The target is acylphosphatase, a small enzyme that hydrolyses acyl phosphates. The site in question spans one helix and the neighbouring edge of its β-sheet, where hydrophobic side chains lie among polar and charged ones. The binder is a nanobody of 120 residues.

Target sequence: MSDQRIHIFVTGKVQGVFFRQTLKTMAEKNNIFGWVKNLKDGRVEAVLEGNQEKISRMIEWSHGGPPNAQVEDVEIRNETFIGEFSKFDVLY

Starting nanobody: QVKLQQSGGGLVQPGGSLRLSCAASESVPNIVLTGWYRQAPGNQRELVATIFDSGRTKYADSVKGRFTISRDNAKNTVYLQMNNLEPGDTAVYYCNLFRWDSSGTLVEYWGQGTQVTVSS

Backbone model:
Amino acid sequence: MSDQRIHIFVTGKVQGVFFRQTLKTMAEKNNIFGWVKNLKDGRVEAVLEGNQEKISRMIEWSHGGPPNAQVEDVEIRNETFIGEFSKFDVLY
Amino acid sequence: QVKLQQSGGGLVQPGGSLRLSCAASESVPNIVLTGWYRQAPGNQRELVATIFDSGRTKYADSVKGRFTISRDNAKNTVYLQMNNLEPGDTAVYYCNLFRWDSSGTLVEYWGQGTQVTVSS
Repeated sequence: MSDQRIHIFVTGKVQGVFFRQTLKTMAEKNNIFGWVKNLKDGRVEAVLEGNQEKISRMIEWSHGGPPNAQVEDVEIRNETFIGEFSKFDVLY
Repeated sequence: QVKLQQSGGGLVQPGGSLRLSCAASESVPNIVLTGWYRQAPGNQRELVATIFDSGRTKYADSVKGRFTISRDNAKNTVYLQMNNLEPGDTAVYYCNLFRWDSSGTLVEYWGQGTQVTVSS
């Protein structure tokens, strides 16, 4: 059991479909901290810190997203765990 | 070191079928997902299908109903069954695997690529 950090970029019809808000809800349910934001190029970007198994569940969820999303790809990058977050924020 | 060996590609007529294989060189613990990507000349790589450790699958809209991803854990192999192939499916197909290593690092592996050509 260990805490991990990942950085993801989600491509597809992923803005304007409550992706960020739903990701925050999922993160809070799983005690995952970090942030999510929309990028100008139409992608969603997020950083997730937390338990390894819970992060794996978030990665799986991100491939589908909320009901109206059409996720085409999820780019996943490992990062060194920092423990810098105490909540999960939607950034603008 | 884990290596992913791909096989099963080739030339096929429209409407035909192929099965791609992606075999790991050894048993891989703590897999998060295994996926198939494809890339046609001049295009960006696109995600085709994913199978998660949970067994749940996800497909690109362009292949739903025609392609099936599956896993044989005894053989350390993931398959992509491709039915009713179309010329637009012509591409190099790559398998990709994410796992957690023993240090807690999320590690990514790629297969070498397999050409699929759909042509009459």

All structures and outcomes here are computed by a structure prediction model, and none has been tested in the laboratory. Residues are numbered sequentially along each chain, not by an antibody scheme, and belong to the nanobody unless marked as the target's. Each mutant is built from and compared with the incumbent, the best design so far.

At the start, CDR1 and CDR2 meet the target's helix, framework residues Tyr37 and Leu47 meet target Asp73, and CDR3 reaches across both helix and strands.

The first mutant combines Phe52→Lys, Ser54→Arg and Lys58→Gln in CDR2. Phe52 rests on target Glu60 and His63, Ser54 hydrogen-bonds to that glutamate, and Lys58 grazes target His63 and Val71. By the model, this mutant is far less likely to bind, and it has no reliable placement. Positive charges near a glutamate look attractive, but they may not replace an aromatic face lying against the helix.

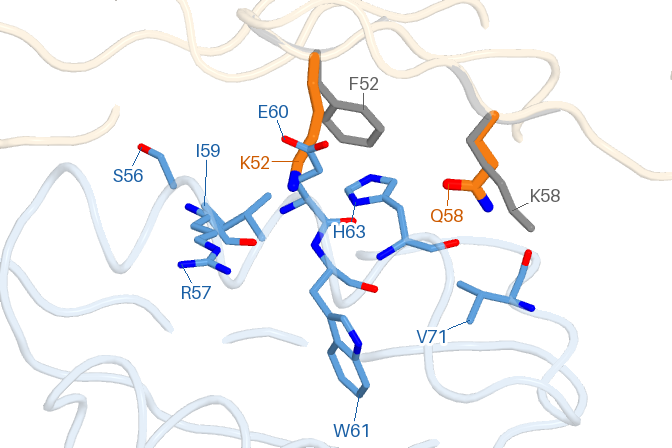
Phe52→Lys and Lys58→Gln overlaid on the incumbent's pose, with old side chains gray, new ones orange, and target residues, including Glu60, His63 and Val71, blue. Throughout, dashed lines are the polar contacts of just the one model drawn; the discussion ignores those that don't recur across predictions.

Next come Pro29→Ser, Thr57→Lys and Phe98→Val. Of the original residues, only Phe98 in CDR3 has a lasting contact, with target Ile76. The model finds binding less likely. None of the new residues holds a contact, while Leu47 and Leu106 lose their packing on target Asp73 and Asn78, respectively. Valine is probably too short to reach the strand, though the other mutations may contribute.

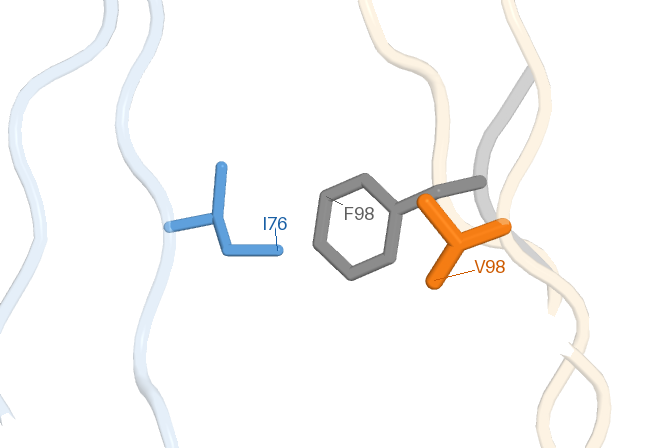
Phe98→Val beside target Ile76.

Val32→Tyr and Thr105→Tyr introduce two aromatic rings. Val32, in CDR1, sits against target Ser56 and Ile59, while Thr105, in CDR3, only brushes target Gln4 and Asn78. Predicted binding becomes much less likely, with no dependable pose. The space beside the helix may be too tight for tyrosine.

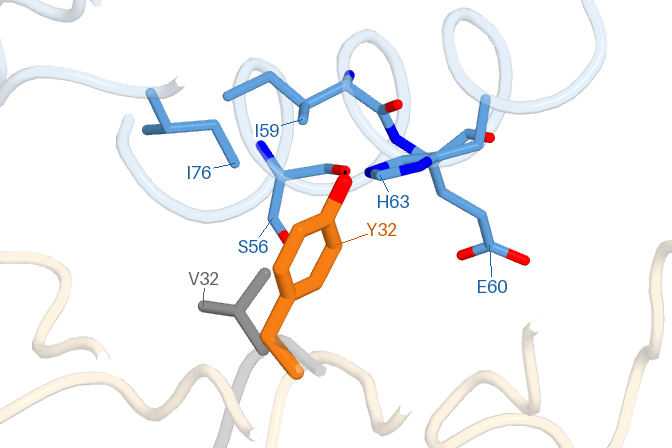
Val32→Tyr among target Ser56, Ile59, Glu60 and His63.

Val32→Lys and Phe52→Tyr alter two residues on the target's helix, the valine at its Ser56 and Ile59, the phenylalanine at its Glu60 and His63. The model rates the pair far less likely to bind and cannot place it with confidence. Burying a charge could be costly, but the added hydroxyl is not tested separately.

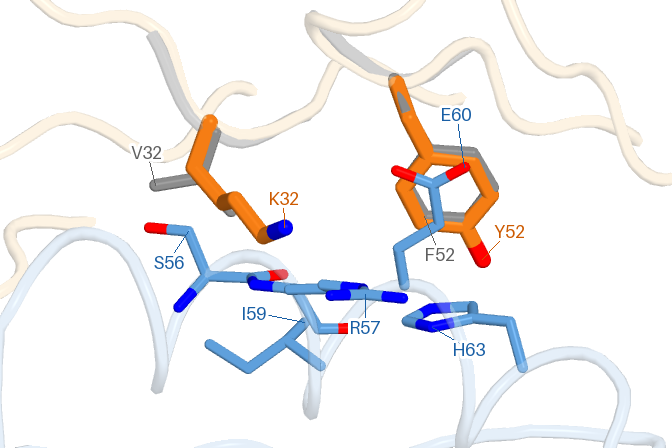
Val32→Lys and Phe52→Tyr overlaid near target Ser56, Ile59, Glu60 and His63.

Val32→Trp comes with Trp100→Lys. Val32 touches target Ser56 and Ile59; Trp100, in CDR3, covers target Gln4, Ile6, Gln52 and Ile55 and hydrogen-bonds to the same serine. The computed chance of binding falls steeply, and no clear pose emerges. Lysine probably cannot supply the broad surface of an indole, and tryptophan may crowd position 32.

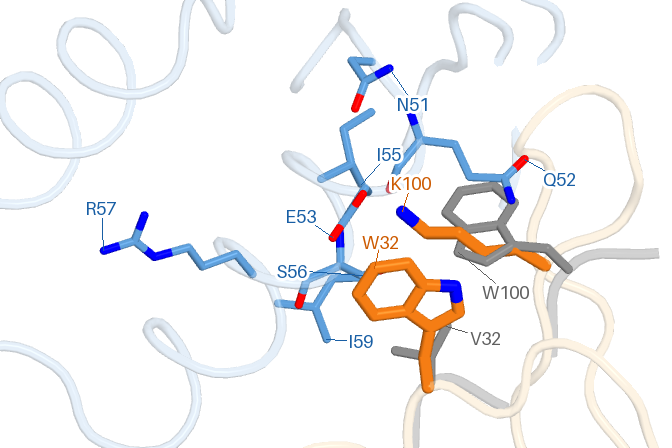
Trp100→Lys and Val32→Trp overlaid near target Gln52, Ile55, Ser56 and Ile59.

Ser54→Lys, Phe98→Met and Trp100→Leu replace the hydrogen bond to target Glu60 and the rings on target Ile76 and around target Gln52. This mutant is far less likely to bind, by the model. It docks differently: Lys54 bonds to the backbone of target Pro67, Met98 meets target Arg57, and Leu100 skims target Thr22. Losing several anchors together plausibly releases the original pose.

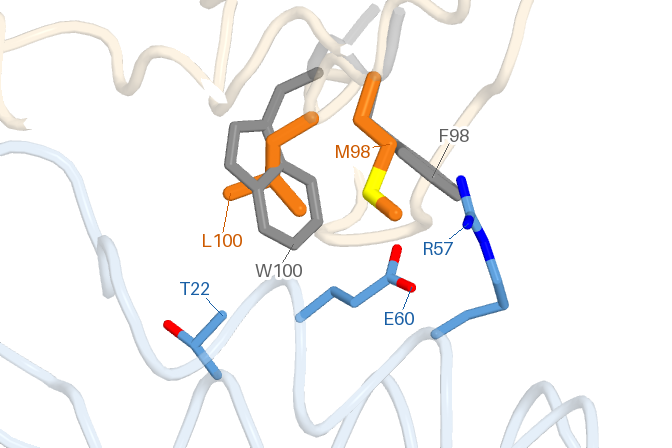
Trp100→Leu and Phe98→Met near target Thr22, Arg57 and Glu60, with the incumbent overlaid on the mutant's pose.

Ser54→Thr adds a methyl group to the serine that hydrogen-bonds to target Glu60. The model judges it more likely to bind, and it becomes the incumbent. Thr54 keeps the bond and also packs against the glutamate. Asp53 gains a salt bridge to target Arg57, although it now lies near the like charge of target Glu60, and Thr105 settles on target Asn78. The likely benefit is extra packing with the hydroxyl preserved.

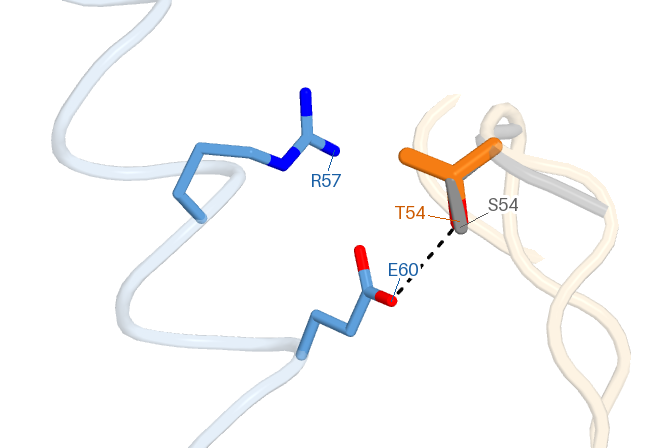
Ser54→Thr beside target Arg57 and Glu60.

With Thr54 carried forward, Phe98→Tyr and Trp100→His change the ring on target Ile76 and the ring spanning target Gln4, Ile6, Gln52, Ile55 and Ser56. Binding is predicted to be much less likely. Tyr98 keeps its partner and Tyr37 gains packing on target Asp73, but His100 retains only target Gln52 and Ser56. The smaller ring may give up surface that nothing nearby makes good.

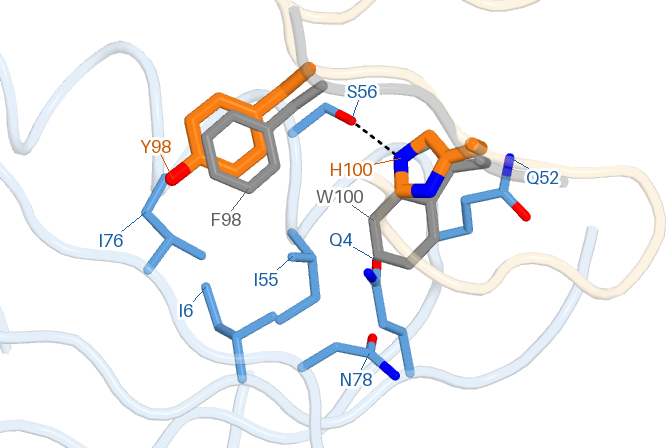
Trp100→His and Phe98→Tyr with target Gln4, Ile6, Gln52, Ser56 and Ile76.

Another mutant joins Phe98→Lys, Trp100→His and Gly104→Pro. The two rings have the contacts just described, and Gly104 hydrogen-bonds through its backbone to target Gln4. By the model, this combination is more likely to bind, so all three mutations enter the incumbent.

Lys98 lies on target Ile76, and His100 hydrogen-bonds to target Ser56 and the backbone of target Gln52. Pro104 packs against target Ser2, Gln4 and Gln52. Among other shifts, Leu47 trades packing on target Asp73 for a backbone bond to target Glu72, and Lys58 meets target Gly64. Proline may stiffen the loop and make up for surface that histidine leaves uncovered, though this mutant alone cannot assign credit.

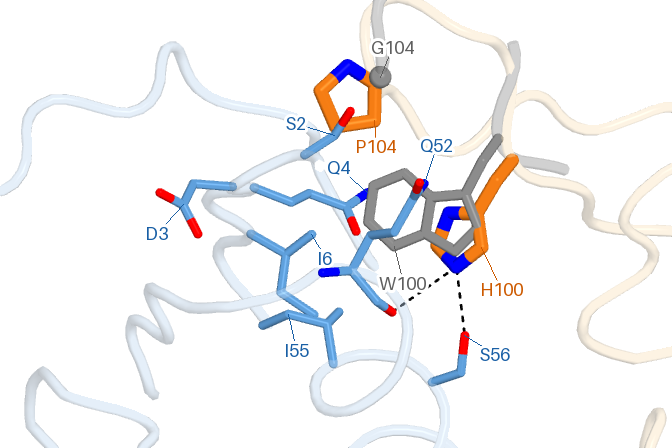
Trp100→His and Gly104→Pro with target Ser2, Gln4, Gln52 and Ser56.

Ser103→His and Pro104→Gly follow. Ser103 has no stable partner, whereas Pro104 sits on target Ser2, Gln4 and Gln52. The modelled likelihood of binding drops sharply, leaving no trustworthy pose. Glycine's flexibility and lack of a side chain are plausible causes, but histidine may also matter.

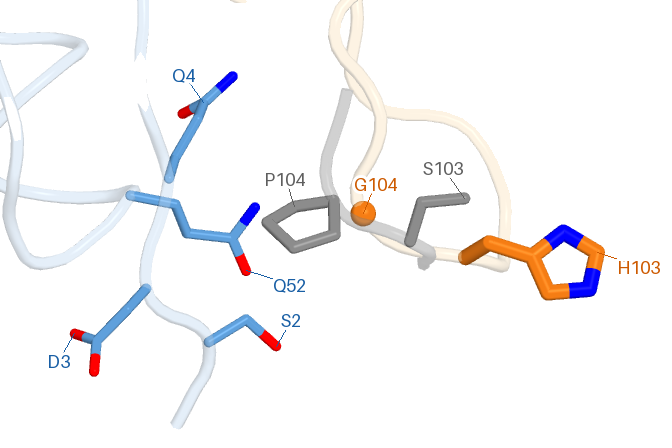
Pro104→Gly and Ser103→His overlaid near target Ser2, Asp3, Gln4 and Gln52.

Ser102→Gly with Pro104→Gly replaces the same proline and another serine that makes no lasting contact. The model considers this mutant far less likely to bind. Gly102 stays free, Gly104 only grazes the proline's partners, and the hydrogen bonds from Tyr37 and Leu47 to the target's strand disappear. A looser CDR3 may unsettle distant parts of the interface.

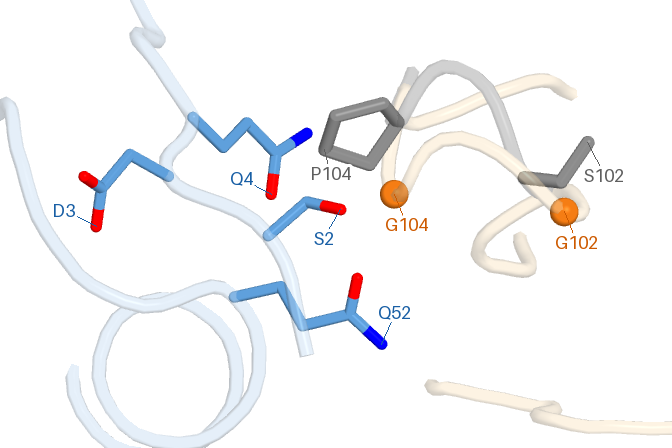
Pro104→Gly and Ser102→Gly near target Ser2, Asp3, Gln4 and Gln52.

Pro104→Asn changes only the residue lying on target Ser2, Gln4 and Gln52. Binding becomes far less likely in the prediction. Asn104 keeps just target Ser2, the pose shifts, and contacts with target Gly64, Gln70 and Glu72 are lost. This single mutation shows that the position matters here, probably through proline's rigidity and the fit of its ring.

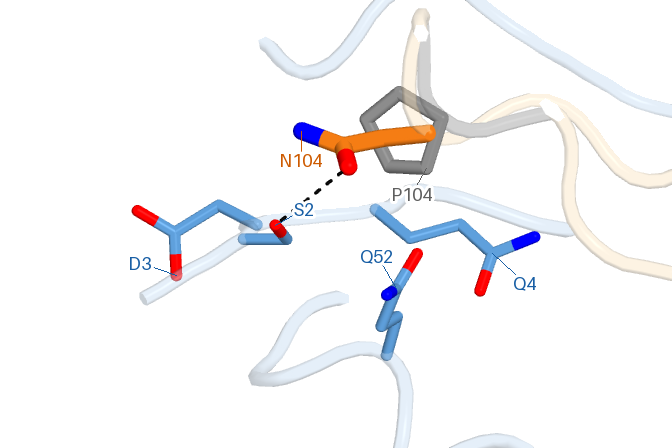
Pro104→Asn beside target Ser2, Asp3, Gln4 and Gln52.

Val32→Ile, Ser102→Val and Pro104→Gly alter the valine on target Ser56, a free serine, and the proline against the target's N-terminus. The result is much less likely to bind, by the model, and its placement is uncertain. Losing proline could be explanation enough, so little can be concluded about isoleucine.

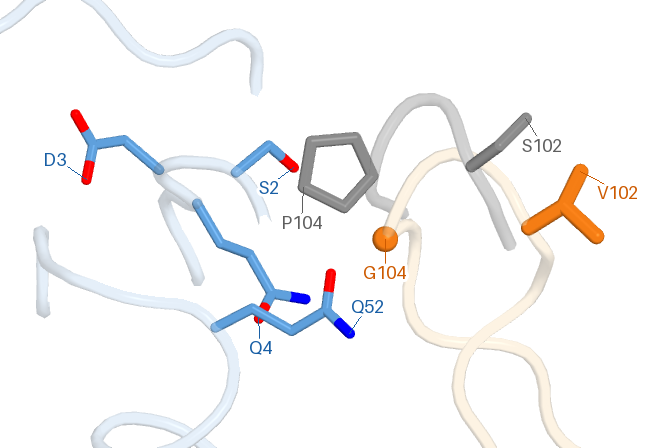
Pro104→Gly and Ser102→Val near target Ser2, Asp3, Gln4 and Gln52.

Thr57→Ile is paired with Lys98→Tyr. Thr57 has no persistent contact, and Lys98 rests on target Ile76. The model makes this mutant more likely to bind, and it takes over as incumbent. Ile57 likewise lacks a steady partner, and Tyr98 packs on target Ile76. In the framework, Tyr37 and Arg45 gain packing on target Asp73, and Leu47 on target Glu72. An aromatic ring probably suits the hydrophobic partner better than lysine does, though Ile57 could help indirectly.

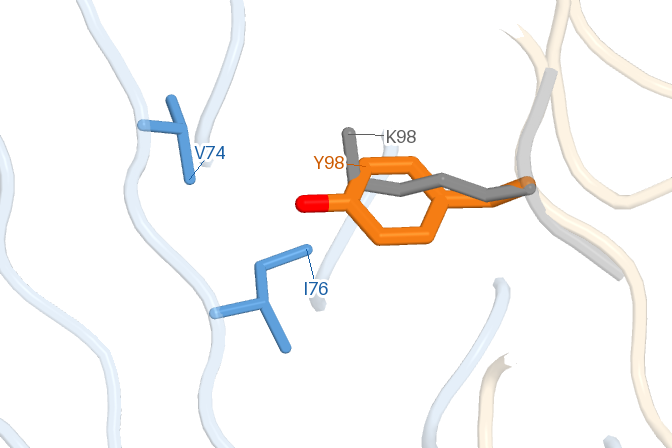
Lys98→Tyr beside target Val74 and Ile76.

Phe52→Asn, Tyr98→Leu and Pro104→Leu affect separate patches of the target: Glu60 and His63, then Ile76, then Ser2 to Gln4 with Gln52. The predicted chance of binding is far lower. In a different pose, Asn52 hardly reaches target His63, Leu98 meets target Arg57, and Leu104 moves to target Thr22, Thr25, Met26 and Asn30. Removing all three rings probably erases the shape that fits the original site.

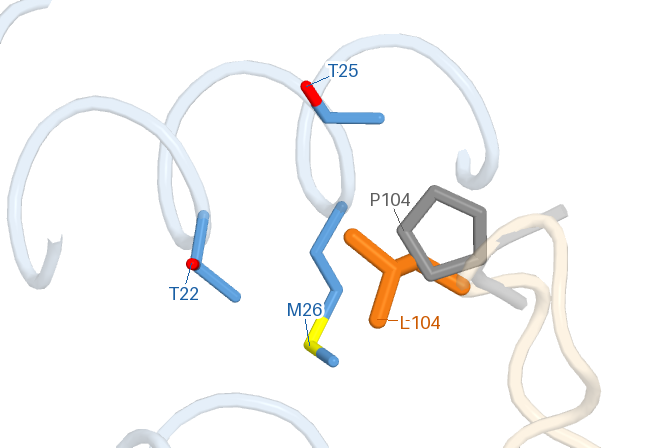
Pro104→Leu near target Thr22, Thr25 and Met26, with the incumbent overlaid on the mutant's pose.

Leu33→Ile and Thr54→Arg come next. Leu33, in CDR1, lightly touches target Ile59 and His63, while Thr54 leans on target Arg57 and bonds to target Glu60. According to the model, binding is much less likely, with no settled pose. Arginine may be too long here, or be repelled by the target's arginine, although its effect is not isolated.

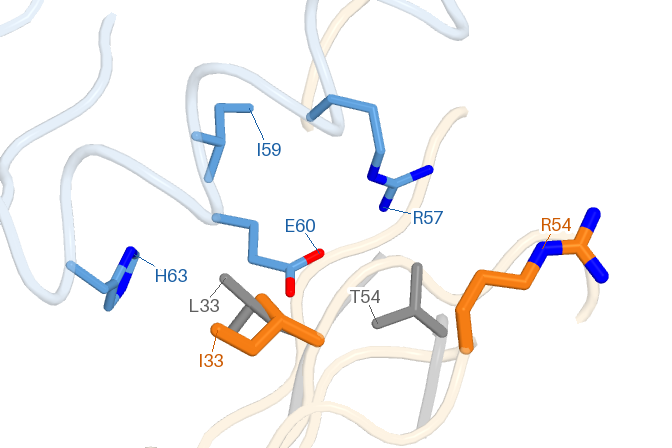
Leu33→Ile and Thr54→Arg overlaid near target Arg57, Ile59, Glu60 and His63.

Arg56→Leu removes a CDR2 charge that forms a salt bridge with target Glu60 but also sits close to target Arg57. This mutant is far less likely to bind, by the model, which finds no convincing placement. The salt bridge appears to be worth more than relief from the neighbouring positive charge.

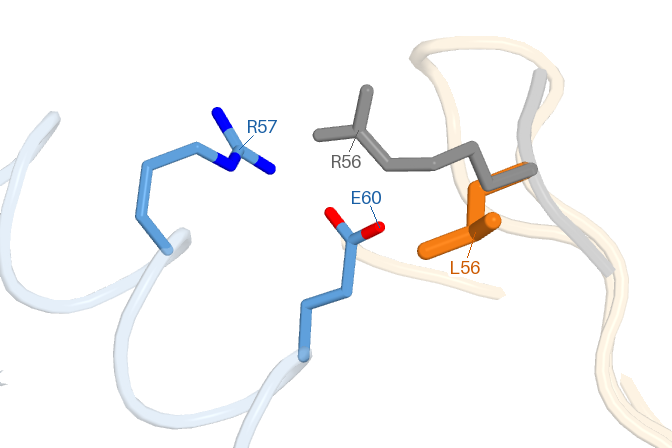
Arg56→Leu overlaid near target Arg57 and Glu60.

Tyr98→Met, His100→Glu and Pro104→Tyr rework CDR3 where it meets target Ile76, target Gln52 and Ser56, and the target's N-terminus, respectively. Modelled binding is much less likely, and no pose is well defined. There are no contacts to explain this, but lost ring packing and a more flexible loop are reasonable suspects.

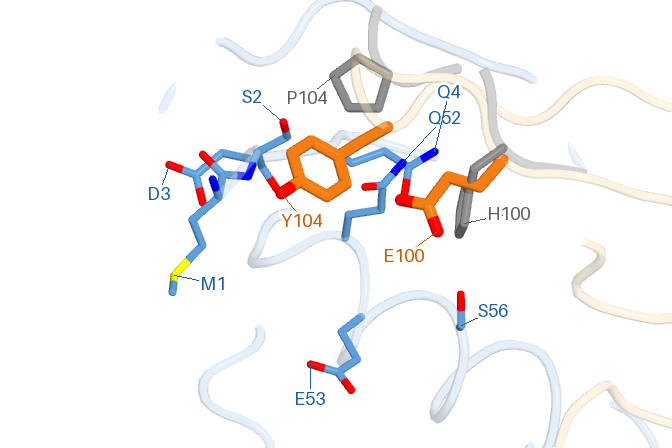
Pro104→Tyr and His100→Glu overlaid near target Ser2, Gln4, Gln52 and Ser56.

The best design overall is the incumbent produced by Thr57→Ile and Lys98→Tyr. Relative to the start it carries Ser54→Thr, Thr57→Ile, Phe98→Tyr, Trp100→His and Gly104→Pro. The model is confident of its interface and finds it far more likely to bind than the starting nanobody.

Final sequence: QVKLQQSGGGLVQPGGSLRLSCAASESVPNIVLTGWYRQAPGNQRELVATIFDTGRIKYADSVKGRFTISRDNAKNTVYLQMNNLEPGDTAVYYCNLYRHDSSPTLVEYWGQGTQVTVSS

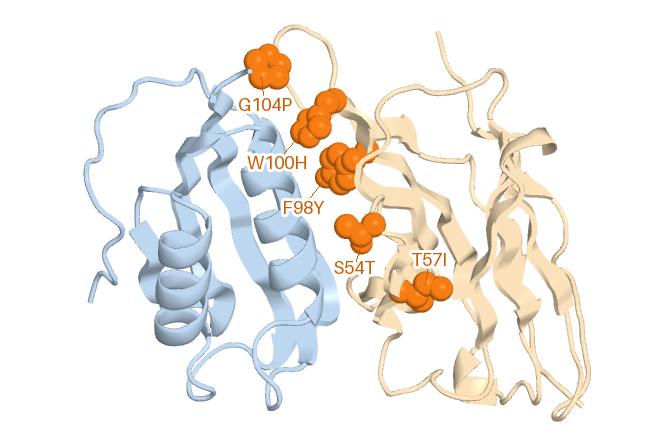
The whole final complex, with the target pale blue, the nanobody pale orange, and side chains that differ from the start as orange spheres.

Along the target's helix, the predictions favor phenylalanine at nanobody position 52, lying on target Glu60 and His63, with threonine at 54 and arginine at 56 both bonding to that glutamate. A compact valine at 32 fits against target Ser56. Along the strands, they favor an aromatic ring at 98 on target Ile76, supported by Tyr37, Arg45 and Leu47 around target Glu72 and Asp73, and by Leu106 on target Ile59, Ile76 and Asn78. At the target's N-terminus they favor proline at 104, and histidine at 100, bonding to target Gln52 and Ser56, is favored only in designs that also have that proline.

The clearest things to avoid, each supported by a single mutation, are giving up Pro104 and removing the Arg56 salt bridge. Combined mutations argue more tentatively against bulk or charge at 32, non-aromatic residues at 52, long positive side chains at 54 and short ones at 98.